# Mutations in a nanobody against a DUF5678 protein

The target is a DUF5678 domain-containing protein from Thermoprotei, and the sequence used here may represent only one of its domains.

Target sequence: MNKKIVAIKNVDEKLYRKFKALAALKGLSLGEAFNQALSLWINMSERVKVIEYLAVEEEAEANRRVYRELEDSLLKNYKDKYIAIAKGKFLGVFESRDEALDAVKRLKPRHAIITKVEPKKPRVIELGMSLFEVVR

Starting nanobody: QVQLQESGGGLVQAGGSLRLSCAASGSISDFVQIGWYRQAPGKLRELVAAITLEGAANYADSVKGRFTISRDNAKNTVYLQMNSLKAEDTAVYYCNAKRLSGKTIEDYWGQGTQVTVSS

Co-folded model of the target and the binder:
């Protein structure tokens, strides 16, 4: 375990006094108390990332459901047009990908589907985690 | 049941302006997208402009910069401001509204209004 000396500017004086007092009450050196504070802060920050990831995945599944439900109707009536789905809602039909993207951006979603309406191609499709998913 | 009524068509000199209106009998907030299509004699019906419930506008390349679509939810009306009109803009203009009904996207159409641009 590597340990370093660090200098930190702009520490709030009142907060630091409380920190020192609590470290002493717990029988911790300032270094030990600081390491515990770093670990807690890092752990809390990673929990926020997990929560955010789950919110994205929930939104993505809602959008995929809408796409699956509408796919036949889209292929029948809007071949070669673009569509957008965000926040579990079909947003409309568009002449270009950029116009579909502009519609999506207005909603500031965690995930969206923007795609050209065309018959599925026979191929293997690899999907990763992303804020935008393209089907086809 | 939704009914769409177009108005504002007519005869105009090239370079002139017209404003089309599409009034809905129900709430236009029920539609995911409302817009204008046009059809000239011997041609297929083509999109002119559309606007989403959220206000995103979408235009055919041939009208970009000249036409502006807008909506007034209080009046249940969608407008198409047509500026710098050209002879090639001559067509019947149809209001279209799209509503999501289960697994189907339903299209509603108005009766059309004639726009004629003279040279």
């Amino acid at each position: 375990m590597n340990k370093k000396i660090v200098a930190i500017k702009n520490v709030d004086e009142k907060l630091y006094r409380k920190f020192k007092a609590l470290a002493a009450l717990k029988g911790l050196s300032l270094g030990e108390a600081f390491n515990q504070a770093l670990s807690l802060w890092i752990n809390m920050s990673e929990r926020v990332k997990v929560i955010e990831y789950l919110a994205v995945e929930e939104e993505a599944e809602a959008n995929r459901r809408v796409y699956r439900e509408l796919e036949d109707s889209l292929l029948k009536n809007y071949k070669d047009k673009y569509i957008a789905i965000a926040k579990g809602k079909f947003l409309g039909v568009f002449e270009s990908r950029d116009e579909a993207l502009d519609a999506v951006k207005r909603l500031k979603p965690r995930h969206a589907i923007i795609t050209k309406v065309e018959p599925k191609k026979p191929r293997v499709i690899e999907l990763g985690m992303s804020l935008f998913e393209v089907v086809r | 049941q939704v009914q769409l009524q177009e108005s504002g068509g007519g005869l105009v000199q090239a370079g002139g302006s017209l404003r089309l209106s599409c009034a809905a009998s129900g709430s236009i907030s029920d539609f995911v997208q409302i817009g204008w299509y046009r059809q000239a004699p011997g041609k297929l019906r083509e999109l002119v402009a559309a606007i989403t419930l959220e206000g995103a506008a979408n235009y055919a390349d041939s009208v970009k910069g000249r036409f502006t679509i807008s909506r007034d939810n209080a009046k249940n009306t969608v407008y198409l401001q047509m500026n710098s009109l050209k002879a090639e803009d001559t067509a019947v203009y149809y209001c279209n509204a799209k509503r999501l009904s289960g697994k189907t996207i339903e299209d509603y159409w108005g009766q059309g209004t004639q726009v004629t641009v003279s040279s």

The site centres on a strand of the target, Lys89 to Phe94, followed by the loop residue Glu95. One flank comprises the helical residues Glu69, Leu70, Ser73 and Leu74, with Tyr78 in a loop, and the other comprises the helical residues Glu99, Ala103, Arg106 and Leu107. Numbering is sequential along each chain and follows no antibody scheme.

All structures and outcomes here reflect a computed view of the interface, not a laboratory measurement. Each mutant is made from the running best, initially the starting nanobody, and compared with it.

## Q33E, K103T and I105Y

In the binder's CDR1, Gln33 rests on target Gly92 and Val93 and hydrogen-bonds to the Val93 backbone. In CDR3, Lys103 lies against target Glu69, while Ile105 sits among Leu70, Leu74, Tyr78 and Phe90 and bonds through its backbone to Ser73. With glutamate, threonine and tyrosine in their places, the mutant is predicted to bind far more weakly. No reliable pose emerges. A charge against the strand or a bulky phenol in the hydrophobic cluster could be responsible, but the effects cannot be separated.

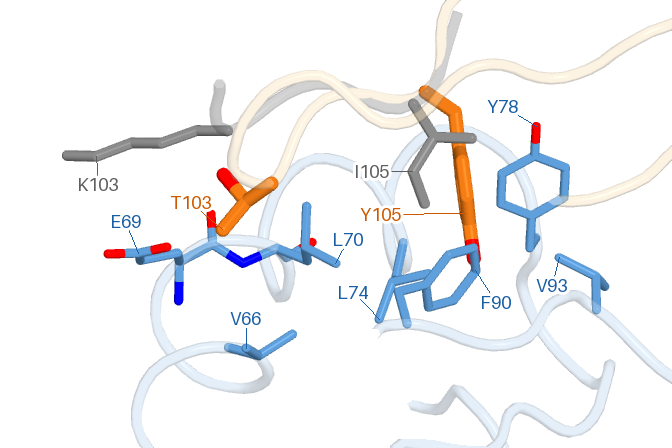
I105Y and K103T are laid onto the earlier pose near target Glu69, Leu70, Tyr78 and Phe90, with old side chains gray, new ones orange and target residues blue. Here and below, any dashes link polar atoms that lie close in one sampled model; some don't hold up in repeat predictions, and the text doesn't count them.

## N58R, Y59R and L100I

This mutant places two arginines in CDR2 and an isoleucine in CDR3. Binder Asn58 bonds to the target's Val93 backbone and touches Phe94 and Glu99, the backbone of binder Tyr59 bonds to Glu99, and binder Leu100 meets Leu70. The predicted effect is negative. The new contacts are uncertain, though two long cationic side chains may be hard to accommodate even near acidic residues.

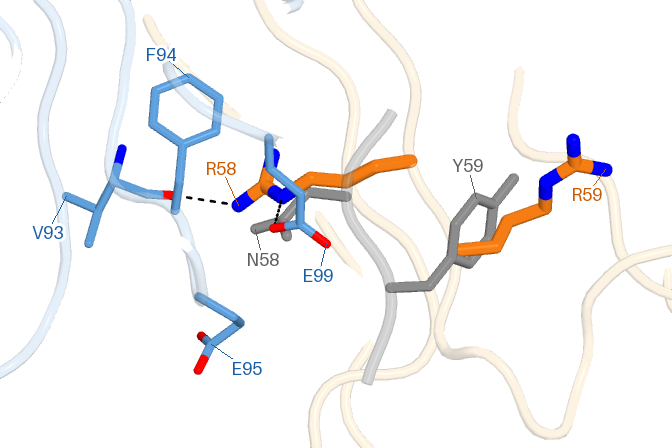
N58R and Y59R are shown with target Val93, Phe94, Glu95 and Glu99.

## D107E

Binder Asp107, in CDR3, hydrogen-bonds to target Tyr78. Lengthening it to glutamate is expected to hurt binding, and the complex cannot be modelled with confidence. Since the charge is unchanged, the extra reach or flexibility may suit this particular background poorly.

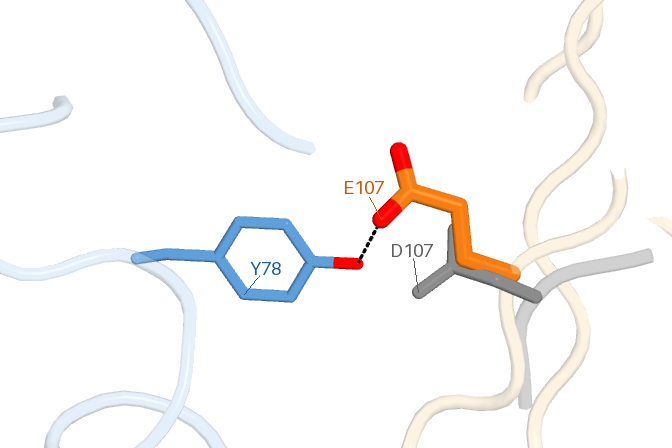
D107E is shown beside target Tyr78.

## G55D, K103G and I105F

Binder Gly55, which grazes target Arg106, becomes aspartate. Lys103 gives up the side chain lying on target Glu69, and Ile105 becomes phenylalanine within the target's hydrophobic cluster. Together these mutations are predicted to weaken binding greatly, leaving no dependable pose. An aromatic ring may be too large at position 105, although moving glycines into and out of loops could also alter their shape.

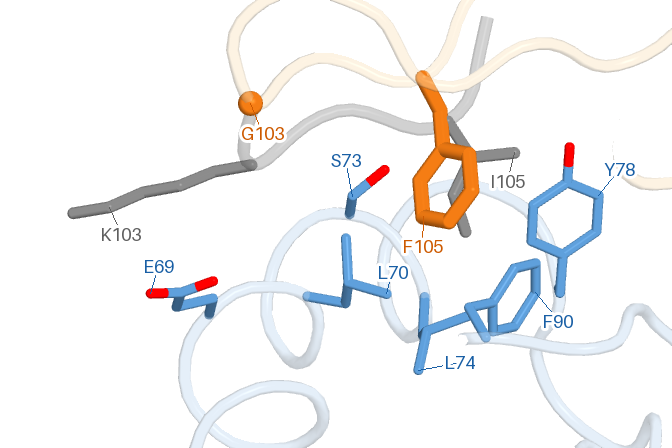
I105F and K103G are laid onto the earlier pose near target Glu69, Leu70, Leu74, Tyr78 and Phe90.

## I34M and E54F

Binder Ile34 has no consistent contact with the target, whereas Glu54 touches target Leu107 and bonds through its backbone to Arg106. With methionine and phenylalanine at these positions, the predicted effect is strongly negative. The binder's placement becomes uncertain. Losing an acid near target Lys89 and Arg106 is one plausible cause, and disturbing the nanobody's own packing at position 34 is another.

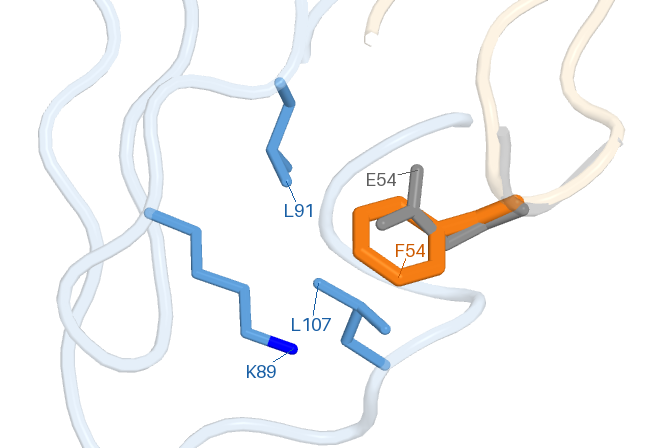
E54F is laid onto the earlier pose near target Lys89, Leu91 and Leu107.

## V32D and A56S

Binder Val32 rests on target Phe90, and binder Ala56 on target Ala103. Replacing them with aspartate and serine gives a mutant predicted to bind much more weakly. Its contacts cannot be assigned, but both mutations put polar groups against nonpolar partners, where they would probably shed water without compensation.

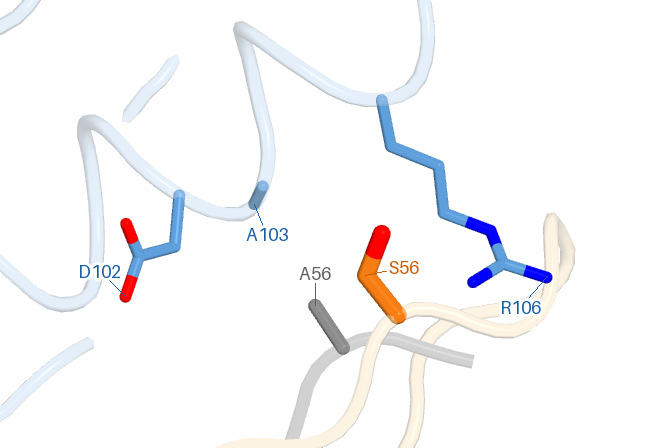
A56S is shown with target Asp102, Ala103 and Arg106.

## V32S and D107N

Here serine replaces the valine on target Phe90, and asparagine replaces the aspartate bonded to target Tyr78. The pair is expected to hurt binding. No trustworthy pose is available, so the cost could lie in reduced hydrophobic contact, in a neutral amide accepting the tyrosine's hydrogen bond less well, or in both.

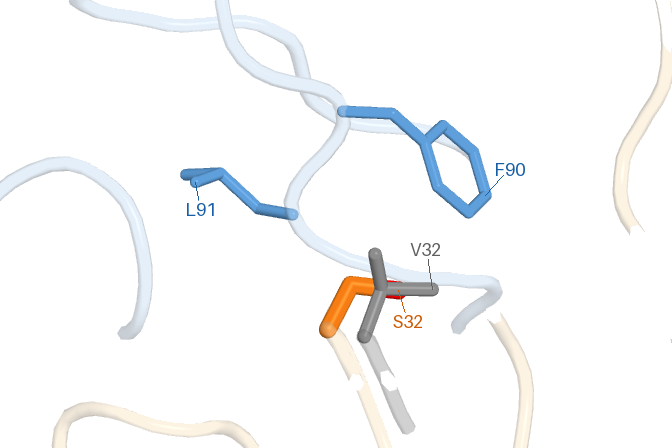
V32S is shown with target Phe90 and Leu91.

## T52N and N58T

Binder Thr52 and Asn58 exchange residue types. Both touch target Phe94, and Asn58 also meets Glu99 and bonds to the Val93 backbone. The mutant is predicted to bind more tightly and becomes the running best.

Asn52 now bonds to the backbone of target Leu91, while Thr58 lies on Phe94. Binder Glu54 trades its backbone bond to Arg106 for a salt bridge with target Lys89, and binder Leu100 and Asp107 gain packing against Phe90 and Tyr78, respectively. Such scattered changes suggest that the whole binder settles differently, though neither mutation can yet be credited alone.

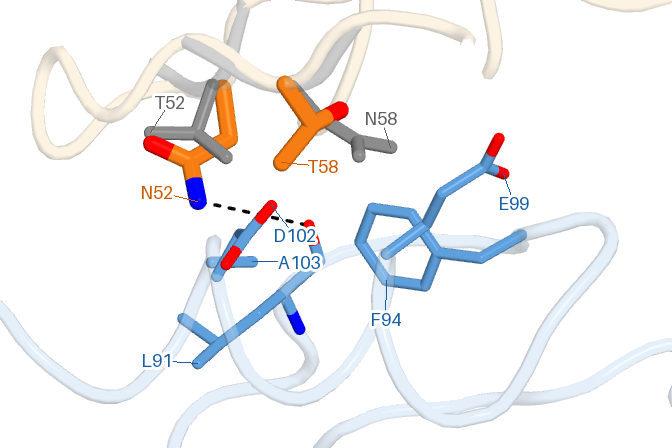
T52N and N58T are shown near target Leu91, Phe94 and Glu99, with the old binder laid onto the new pose.

## L100I

Binder Leu100, now touching target Leu70 and Phe90, changes to isoleucine. This is predicted to strengthen binding, and the mutation is carried forward. Ile100 has the same partners, so the contacts do not explain the gain, although branching nearer the backbone may steady the loop. The result points to the arginines as the likelier problem in the earlier mutant containing L100I, with the caveat that the background differs.

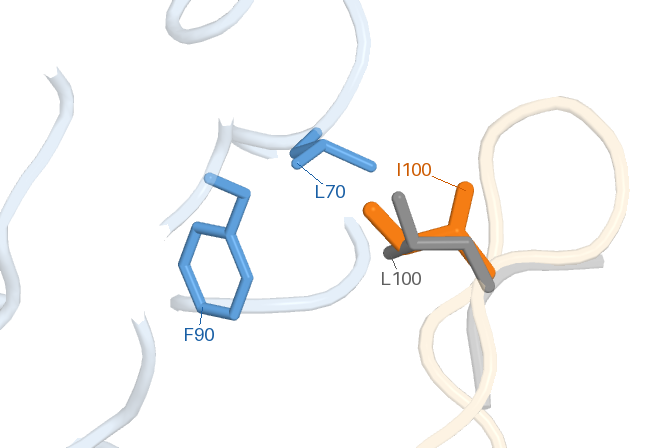
L100I is shown with target Leu70 and Phe90.

## G55W, Y59K and K103R

In the running best, the Gly55 backbone bonds to target Arg106, Tyr59 only brushes target Glu99, and Lys103 lies on target Glu69. Introducing tryptophan, lysine and arginine, respectively, has a negative predicted effect. Trp55 makes no lasting contact, whereas Lys59 and Arg103 behave much like their predecessors. Binder Thr58 also shifts from target Asp102 and Ala103 to Glu99. Glycine may permit a turn that presents the backbone to Arg106, making G55W a likely but unproven cause.

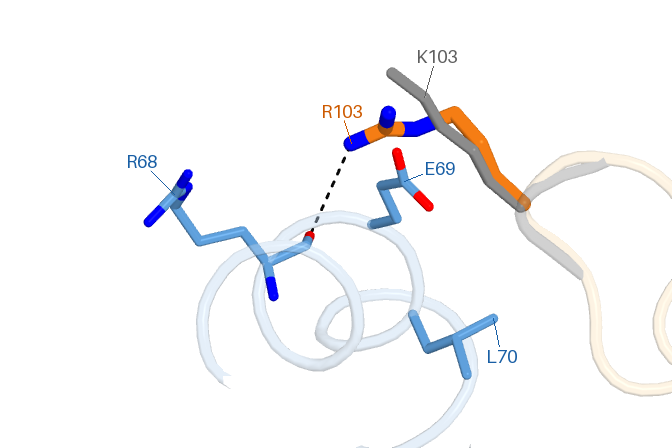
K103R is shown with target Arg68, Glu69 and Leu70.

## A57T

Binder Ala57 has no stable partner on the target. Changing it to threonine leaves predicted binding about the same, and the running best is retained. Thr57 also finds no steady contact, which probably explains the tolerance.

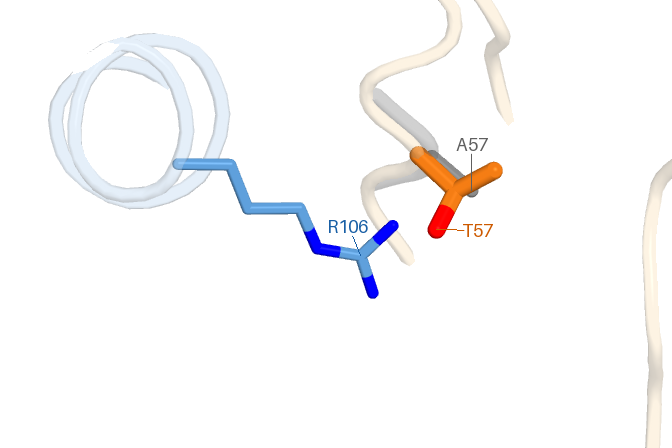
A57T is shown with target Arg106.

## Q33A

Alanine removes most of binder Gln33, which lies on target Gly92 and bonds to the Val93 backbone. The mutant is predicted to bind far more weakly and has no well-defined pose. Because this mutation stands alone, it marks Gln33 as important. Its amide probably anchors the binder to the strand, where the target's glycine leaves room for a close approach.

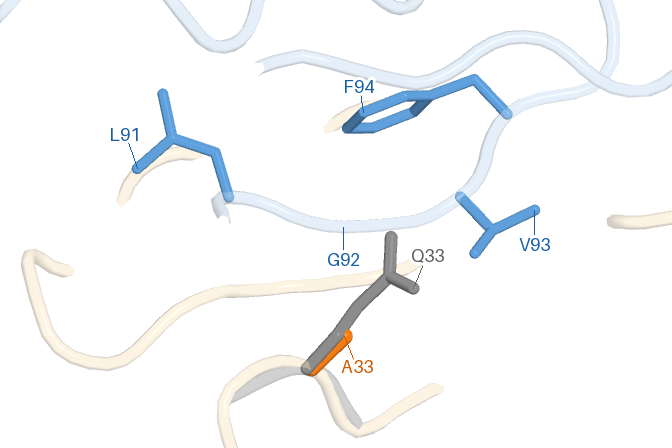
Q33A is laid onto the earlier pose near target Leu91, Gly92, Val93 and Phe94.

## N52T

Binder Asn52, bonded to the backbone of target Leu91, reverts to threonine. The predicted effect is neutral, so the running best stays. Thr52 rests on target Phe94, binder Thr58 moves from Asp102 and Ala103 to Glu99, and binder Lys64 loses a salt bridge with target Asp102. The two arrangements seem roughly equivalent, which suggests that N58T supplied the earlier gain.

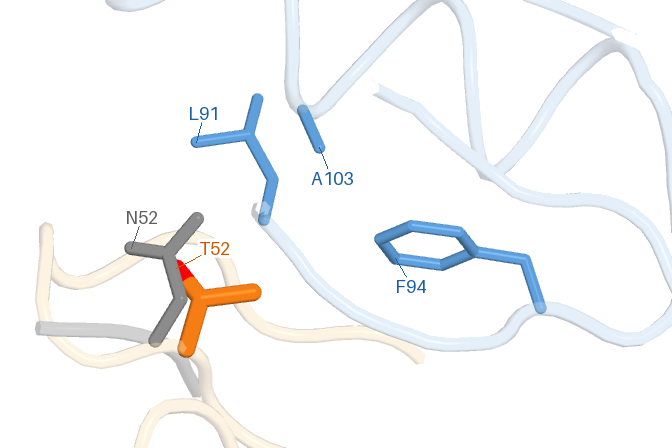
N52T is shown with target Leu91, Phe94 and Ala103.

## N52T, A57T and D107E

Three mutations already tried singly are now combined. Beforehand, binder Asn52 bonds to the target's Leu91 backbone, Ala57 has no steady partner, and Asp107 both touches and bonds to target Tyr78. The combination is expected to help binding and becomes the running best.

Thr52 lies on target Phe94, Thr57 skims Phe94 and Glu99, and Glu107 keeps both interactions with Tyr78. Binder Thr58 leaves Asp102 and Ala103 and gains hydrogen bonds to target Glu99 and the Glu95 backbone. Binder Gln33 regains packing on Val93, while the bridge from Lys64 to target Asp102 is lost. Better seating along the strand may explain the result. None of these mutations helps alone, although D107E was tested in the starting sequence, so their value appears to depend on context.

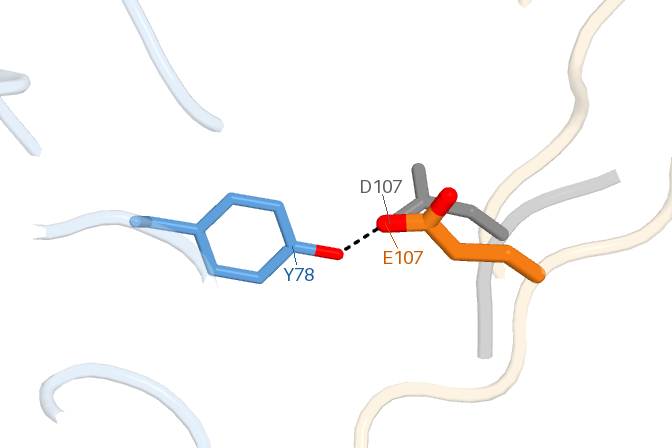
D107E is shown beside target Tyr78.

## T52H and T58S

Histidine and serine replace the two binder threonines on target Phe94, of which Thr58 also bonds to Glu99 and the Glu95 backbone. The pair is predicted to weaken binding sharply and is not kept.

His52 touches target Leu91 and Phe94 and bonds to the Leu91 backbone, but Ser58 scarcely reaches Phe94 or Glu99. Binder Leu53 gains contact with Lys89 and binder Lys64 bridges to Asp102, while Gly55 and Tyr59 lose their backbone bonds to target Arg106 and Glu99. The larger histidine may displace CDR2, or threonine's methyl group may be needed to hold the hydroxyl at position 58 in place.

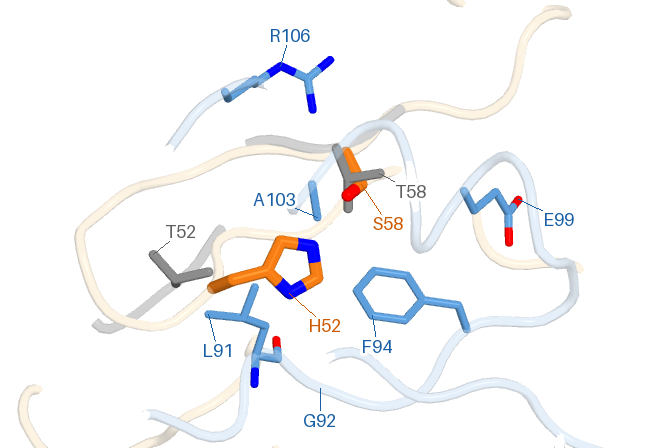
T52H and T58S are shown near target Leu91, Phe94, Glu99 and Arg106, with the old binder laid onto the new pose.

## The design with A57T, N58T, L100I and D107E

The best design overall carries these four mutations. It is predicted to bind far more tightly than the starting nanobody, and its interface is modelled with moderate confidence.

Final sequence: QVQLQESGGGLVQAGGSLRLSCAASGSISDFVQIGWYRQAPGKLRELVAAITLEGATTYADSVKGRFTISRDNAKNTVYLQMNSLKAEDTAVYYCNAKRISGKTIEEYWGQGTQVTVSS

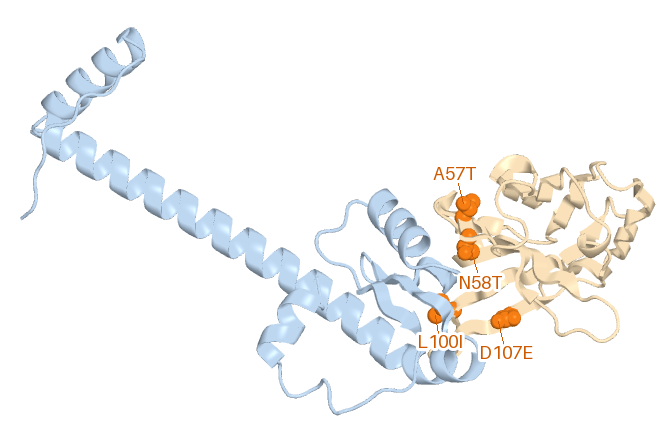
The final complex is shown with the target pale blue, the binder pale orange and the side chains that differ from the start as orange spheres.

The predictions favor a binder that hydrogen-bonds to the backbone in and beside the target's strand while covering its phenylalanines with compact side chains. The best-supported choices are Gln33 against target Val93, Thr58 against Phe94, Glu95 and Glu99, and Ile100 against Leu70 and Phe90. Binder position 52 accepts threonine or asparagine, position 57 accepts alanine or threonine, and position 107 suits an acid facing target Tyr78, with the preferred length depending on context.

Evidence from combined mutations more tentatively favors keeping the binder's nonpolar Val32, Ala56 and Ile105, its acidic Glu54 near target Lys89, and its Gly55 beside target Arg106. The predictions argue against truncating Gln33 and, less conclusively, against polar residues at 32, aromatic rings at 52, 54, 55 or 105, and arginine or serine at 58.